The target is ribosomal RNA small subunit methyltransferase G from unclassified Acidobacteriota.

Target sequence: MDLHFAFSSRNAPQSTGRGACGVVSHGEILESELQKFQLDLPDSQKLLLARYCDELVHWNQKINLTGLTGANMVRRLVVEPVWVGLRLKPSGVLMDIGSGNGSPAIPLHIVSHLDKTHLIEARTKRAAFLRHLAADLKLSELAVHHARFQEMAPTLGSPDWITLQGVALSPELVDSIRQISSKTTTVVWITADARAPMDPVEVLDMPITRTQVFLFQLDHS

Starting minibinder: DDEEEREALELQEEAMEIFFDDDDSSEEAIRELRSIIRRLKRRLRRLRRRGSSKNLIKAIEYLIEHAEELLDQAERSADSDDDDADD

The two are predicted to dock like this:
């Protein structure tokens, strides 16, 4: 275990009991997962990320946002995106395709210095969840578009970053991305079980899991 | 203030529960969503008269816009094209 963990815990370890139920909070699970990835975040960001997990679990009872639960949910939907954010340090404009439950874009927005984040989600219930989440967490400079990517993205200008997670990188989607990309646009594809459909400019391997992050520049490479 | 924003968010959460509830008829859901929107708009008018902060006003306006979008989707589904059905 790498001891470079500057995170100061104000709470007891994750084994601390809670009320009569003994339920472990998402804040405690998040702190444990961040420690495993050797990540350090300000308390304000950790608070927002824990609330994001709370909202995910709450609304997942009503609609199908994720099949993941517990520590695996926090790791895959929150901590892996945070690791990506801290490594890439994206700035400028980010556009997320098929945002679904908000991962990776919501964690990236929370831990990065983005000027604007666009979430593009075609499914009605997921878009409604994302709009509620933005209000509840008071996420400034984040816009939710209930639309198909191919229809909405051309109206938004060229982004600096395009993110995809859980979305197939089909030839039609690649063509759409190329049409809106500029020389500064980097495409970030987060996946565990796929081969890159084209040559990436970089591949990042997640430290603890089999997740890979493929970076593409479709306009100029 | 924070309390006013929390109360308005609770109304919006109620709107989302109505919209997500498969047990309600389309007519009942539409009626309930309209009621919530009227309650949010009444709250907004009261807060404006009190000179509440611009940030609070914008937050309530955002929630009203969101609730109106839910109503629009519910009305579209009532014409037998139920795009927001589960899976």
């Amino acid at each position: 275990m790498d001891l470079h963990f500057a995170f100061s815990s104000r709470n007891a370890p994750q084994s601390t009991g809670r009320g009569a139920c003994g339920v472990v909070s998402h804040g405690e699970i998040l702190e444990s997962e961040l420690q495993k990835f050797q990540l350090d975040l300000p308390d304000s960001q950790k608070l927002l990320l824990a609330r994001y997990c709370d909202e995910l679990v709450h609304w997942n009872q009503k609609i199908n946002l994720t099949g993941l639960t517990g520590a695996n949910m926090v790791r895959r939907l929150v901590v892996e995106p945070v690791w990506v954010g801290l490594r890439l340090k994206p700035s400028g404009v980010l556009m997320d395709i098929g945002s679904g439950n908000g991962s990776p874009a919501i964690p990236l927005h929370i831990v990065s210095h983005l000027d604007k984040t666009h979430l593009i989600e075609a499914r009605t219930k997921r878009a409604a969840f994302l709009r509620h989440l933005a209000a509840d967490l008071k996420l400034s400079e984040l816009a939710v578009h209930h639309a198909r990517f191919q229809e909405m993205a051309p109206t938004l200008g060229s982004p600096d970053w395009i993110t995809l997670q859980g979305v197939a990188l089909s030839p039609e989607l690649v063509d759409s991305i190329r049409q809106i990309s500029s020389k500064t646009t980097t495409v970030v594809w987060i996946t565990a079980d796929a081969r890159a459909p084209m040559d990436p400019v970089e591949v990042l391997d997640m430290p603890i899991t089999r997740t890979q992050v493929f970076l593409f520049q479709l306009d100029h490479s | 203030d924070d309390e006013e924003e929390r109360e308005a968010l609770e109304l919006q959460e109620e709107a989302m529960e109505i919209f997500f509830d498969d047990d309600d008829s389309s007519e009942e859901a539409i009626r309930e969503l309209r009621s919530i929107i009227r309650r949010l708009k009444r709250r907004l008018r009261r807060l404006r008269r009190r000179g509440s902060s611009k940030n609070l006003i914008k937050a309530i306006e955002y929630l009203i816009e969101h609730a109106e979008e839910l109503l629009d989707q519910a009305e579209r589904s009532a014409d037998s094209d139920d795009d927001d059905a589960d899976d």

All structures and binding changes here are computed predictions, not laboratory observations.

H66->W with D84->H: keep or toss? Toss; predicted binding worsens sharply. In the starting design, our first incumbent, H66 hydrogen-bonds to the backbone of target A128 and rests against R131, while binder D84 only grazes the target. The variant has no reliable placement. Tryptophan may be too bulky here, though the substitutions cannot be judged separately.

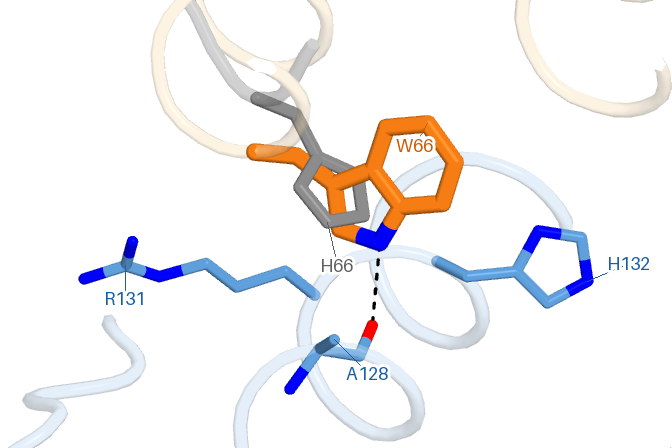
H66->W beside target A128, R131 and H132, with the old side chain gray, the new one orange and target residues blue. Here and below, any dashes link polar atoms that lie close in one sampled model; the discussion ignores those that don't recur across predictions.

Are M16->I and Y62->V a help, a hindrance, or neither? A large hindrance to predicted binding. Binder M16 lies against target W59, A128 and H132, and Y62 covers target R131 and A135 while hydrogen-bonding to the R131 backbone. The new pose is uncertain, but valine cannot make that side-chain bond, and both replacements branch near the backbone, which helices tend to dislike.

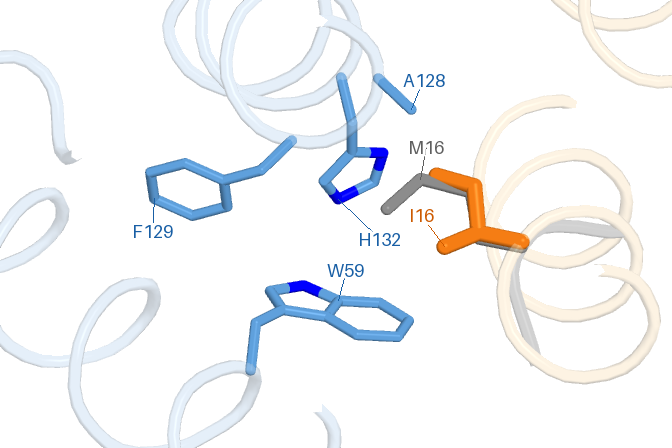
M16->I, overlaid on the incumbent's pose, near target W59, A128, F129 and H132.

Is F20->Y with D84->E a gain-of-affinity pair? No, predicted affinity is about unchanged. Binder F20 nestles among target W59, K62, I63, K125 and A128. In a shifted pose, tyrosine keeps all but A128 and hydrogen-bonds to the backbone of target K125 and F129, perhaps just repaying the cost of burying its hydroxyl. Binder E84 makes no lasting contact.

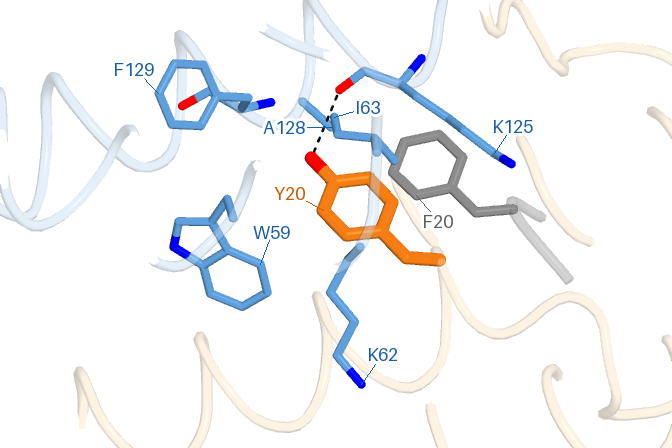
F20->Y among target W59, K62, I63, K125, A128 and F129.

Imagine the incumbent with only E69->D and D84->S changed. How would its affinity compare? It is predicted to be comparable. The shorter aspartate preserves the salt bridge to target R131, and serine gives up only a glancing touch on target T124 and K125. The incumbent stays.

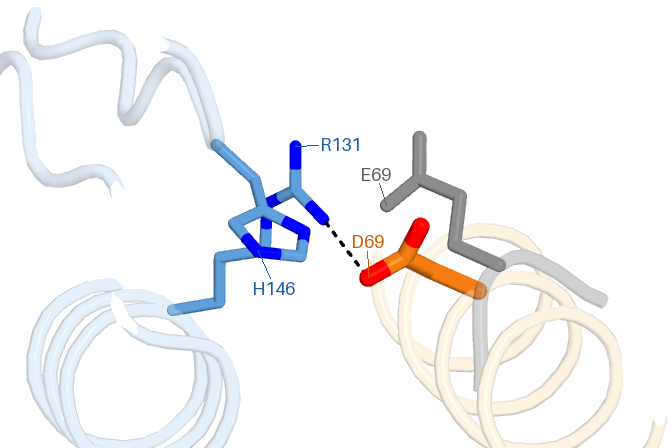
E69->D near target R131 and H146.

Keep or toss F20->D with H66->F? Toss; modelled binding is far weaker, with no dependable pose. Aspartate puts a charge where a ring met target W59 and I63, and phenylalanine cannot reproduce histidine's hydrogen bond to target A128. Either could contribute.

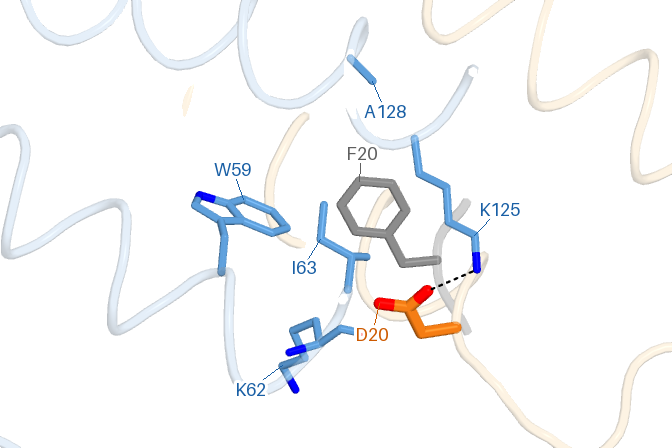
F20->D among target W59, K62, I63, K125 and A128.

What is the verdict on L63->A with D87->E? A hindrance to predicted binding, and the placement becomes uncertain. Binder L63 only brushes target A135, and D87 has no stable partner, so the contacts explain little. Leucine may help support the binder's own fold.

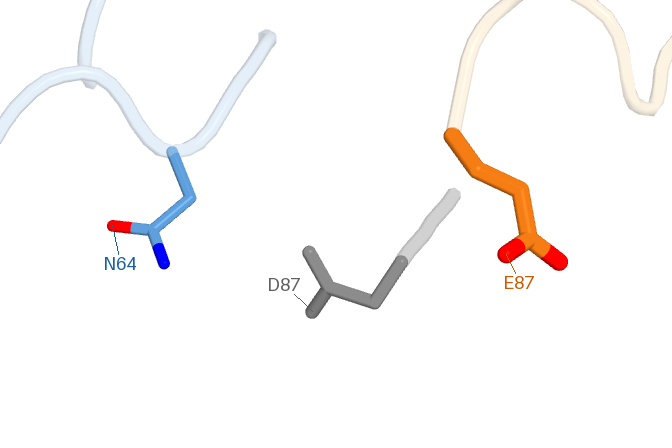
D87->E, overlaid on the incumbent's pose, near target N64.

Do L9->Y and H66->Q raise affinity? No, predicted affinity falls steeply. Binder L9 sits against target H132 and D136, where a rigid ring may fit poorly. Glutamine stays polar but has a different reach from histidine. Without a trustworthy pose, both explanations are guesses.

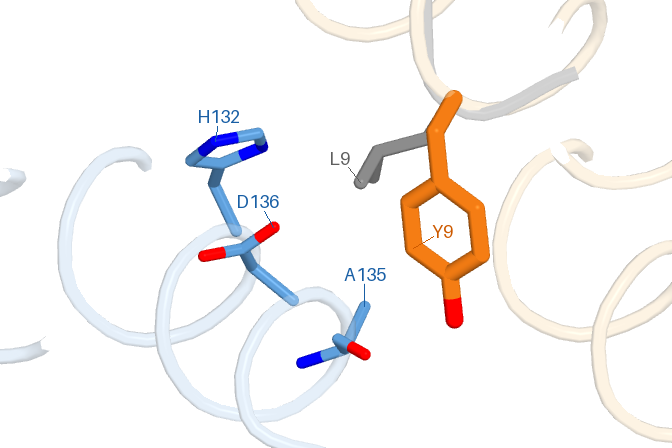
L9->Y, overlaid on the incumbent's pose, near target H132, A135 and D136.

How would a version carrying L9->A and E69->V compare? Its predicted affinity is much lower, and it finds no convincing pose. Alanine removes most of the side chain that met target H132 and D136, while valine cannot form the salt bridge to target R131. The blame cannot be divided from this variant alone.

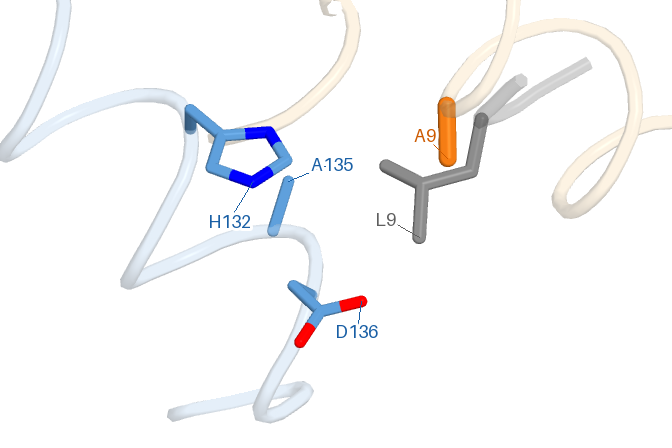
L9->A near target H132, A135 and D136.

D24->M with H66->N: keep or toss? Keep; predicted binding improves greatly, making this the new incumbent. Asparagine still touches target R131 but gives up the contacts with A128. Elsewhere, binder F19 gains contact with target K125, and binder E69 hydrogen-bonds to target H146.

Since tryptophan, phenylalanine and glutamine at binder position 66 all appeared in poor variants, a compact polar residue may let the helix seat better. Loop position 24 has no consistent contact before or after, yet it could share the credit, since it sheds a charge from a very acidic stretch.

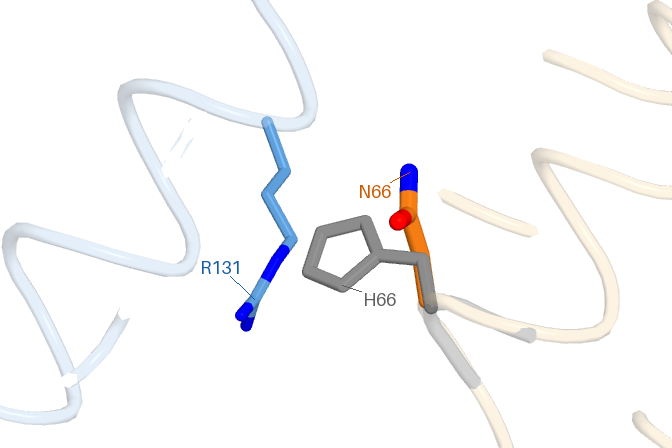
H66->N beside target R131, with the old binder overlaid on the new pose.

Would E17->D and F20->W help or hinder? They hinder predicted binding badly, leaving the pose unresolved. Binder E17 lies along target W59 and forms a salt bridge with K62, which aspartate may be too short to maintain. Tryptophan could also overfill a site that accepted tyrosine.

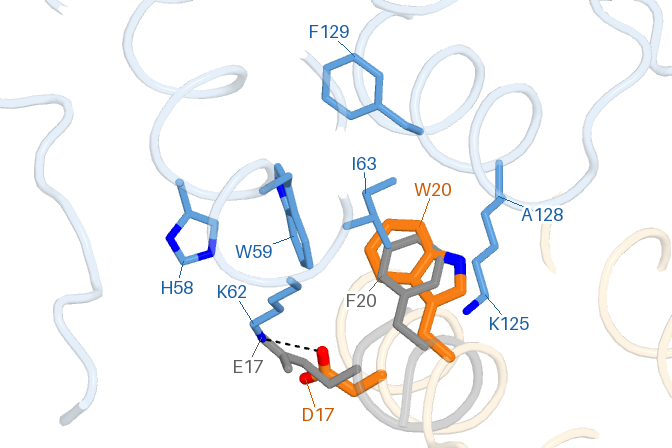
F20->W and E17->D near target H58, W59, K62, I63 and K125.

Is E69->D with Q73->L a gain in affinity? No, it is a large predicted loss. Binder position 69 trades its hydrogen bond to target H146 for a salt bridge to R131, and leucine still meets target T124. The pose shifts: binder E17 gains a hydrogen bond to target H58, but binder F19 leaves target T124 and binder D22 loses its salt bridge to target K125. Aspartate was tolerated earlier, which casts suspicion on leucine, although the incumbent has since changed.

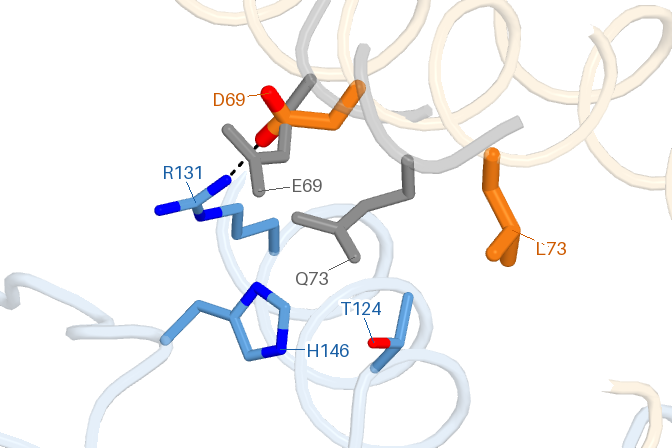
E69->D and Q73->L near target T124, R131 and H146.

Suppose the incumbent takes L9->M and M16->L. Where does affinity land? Higher, by prediction, so both are carried forward. Binder position 9 keeps its current partners, target A135 and D136, and position 16 keeps target W59 and H132. The pose moves, and binder E69 loses its bond to target H146. The contacts show no obvious gain, but these helix-friendly hydrophobic side chains may fit the same surfaces more snugly.

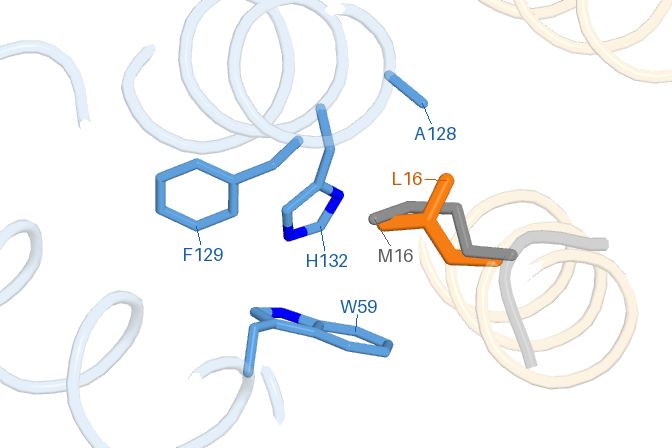
M16->L near target W59, A128, F129 and H132.

Keep or toss L63->M with L70->K? Toss; computed binding drops sharply. Before and after, these positions merely skim target A135 and A128, respectively. However, the binder shifts and its F20 loses contact with target A128. The leucines may hold the helices in register, which would also fit the earlier loss with alanine at 63.

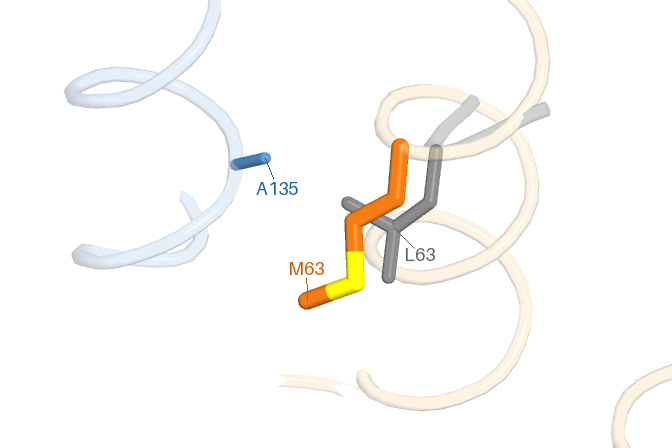
L63->M near target A135.

Are E32->R and A59->L a help, a hindrance, or neither? A help to predicted binding, and the variant becomes the incumbent. Leucine reaches target A135, which alanine did not hold. As the pose adjusts, binder Y62 recovers its contact and backbone hydrogen bond with target R131. The added nonpolar contact is a plausible cause, although the charge reversal at binder position 32, which stays off the interface, is not tested alone.

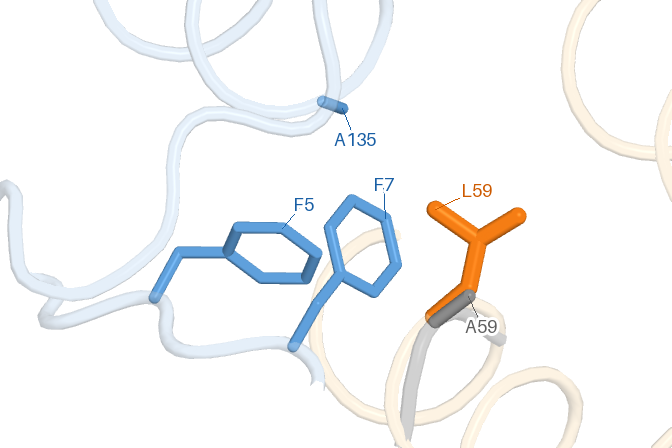
A59->L near target F5, F7 and A135, with the old binder overlaid on the new pose.

Do E69->I and Q73->H increase affinity? No, predicted affinity stays about level. By now binder E69 only grazes target R131 and H146. In a shifted pose, isoleucine leans on R131 and histidine preserves the contact with target T124. An acid at 69 thus seems dispensable here, but neither substitution is adopted.

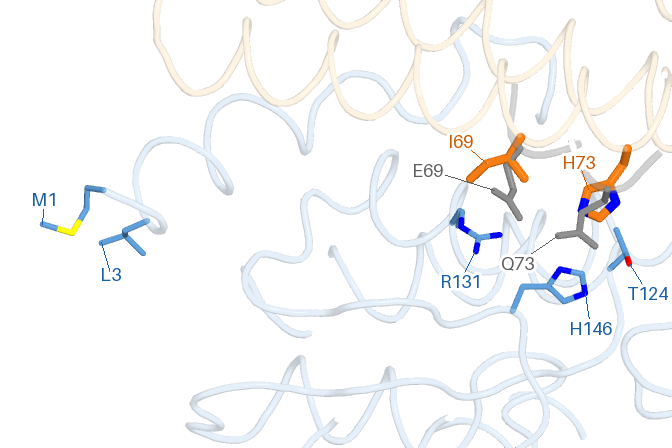
Q73->H and E69->I near target T124, R131 and H146.

Picture the incumbent with Q12->A and F20->L. How does it compare? Predicted affinity is roughly the same, so the incumbent stands. Alanine loses the hydrogen bond to target H132, while leucine keeps all of phenylalanine's partners except target A128. The pose shifts, moving binder E13 off target H132 and away from the like charges of target E55 and D136. Reduced repulsion may offset the lost contacts.

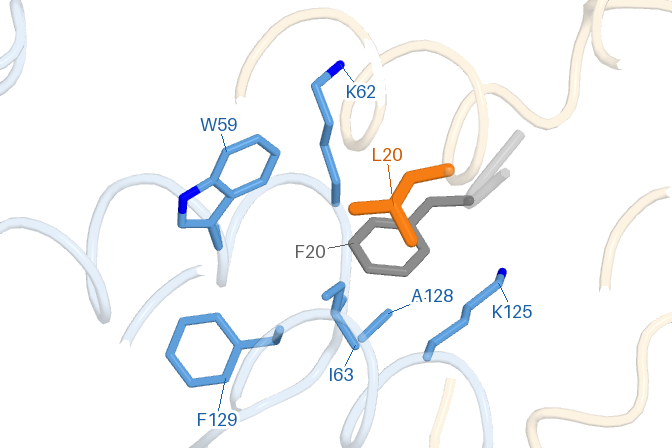
F20->L among target W59, K62, I63, K125, A128 and F129.

The best design overall carries L9->M, M16->L, D24->M, E32->R, A59->L and H66->N. It is predicted to bind far better than the start, with a confidently modelled interface.

Final sequence: DDEEEREAMELQEEALEIFFDDDMSSEEAIRRLRSIIRRLKRRLRRLRRRGSSKNLIKLIEYLIENAEELLDQAERSADSDDDDADD

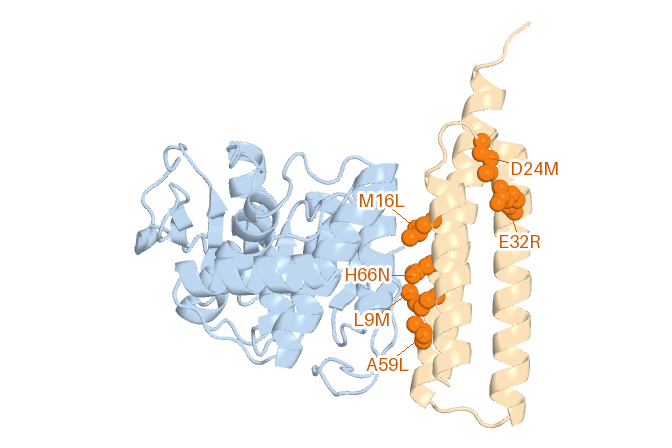
The final complex, with the target pale blue, the binder pale orange and side chains that differ from the start as orange spheres.

The predictions favor a hydrophobic face on the binder's first helix: methionine at 9 against target A135 and D136, leucine at 16 against target W59 and H132, and phenylalanine at 19 against target T124 and K125. Binder position 20, beside target W59 and I63, suits phenylalanine and appears to tolerate tyrosine or leucine. Around this face, binder E5, E17 and D22 pair with target K138, K62 and K125, respectively.

On the third helix, the predictions favor leucine at 59 against target A135, tyrosine at 62 and a compact asparagine at 66 against target R131, and a polar glutamine or histidine at 73 by target T124. They argue against aspartate or tryptophan at binder position 20, alanine or tyrosine at 9, large aromatics at 66, and replacing L63 or L70. Because every variant pairs its substitutions, these single-position preferences remain inferences.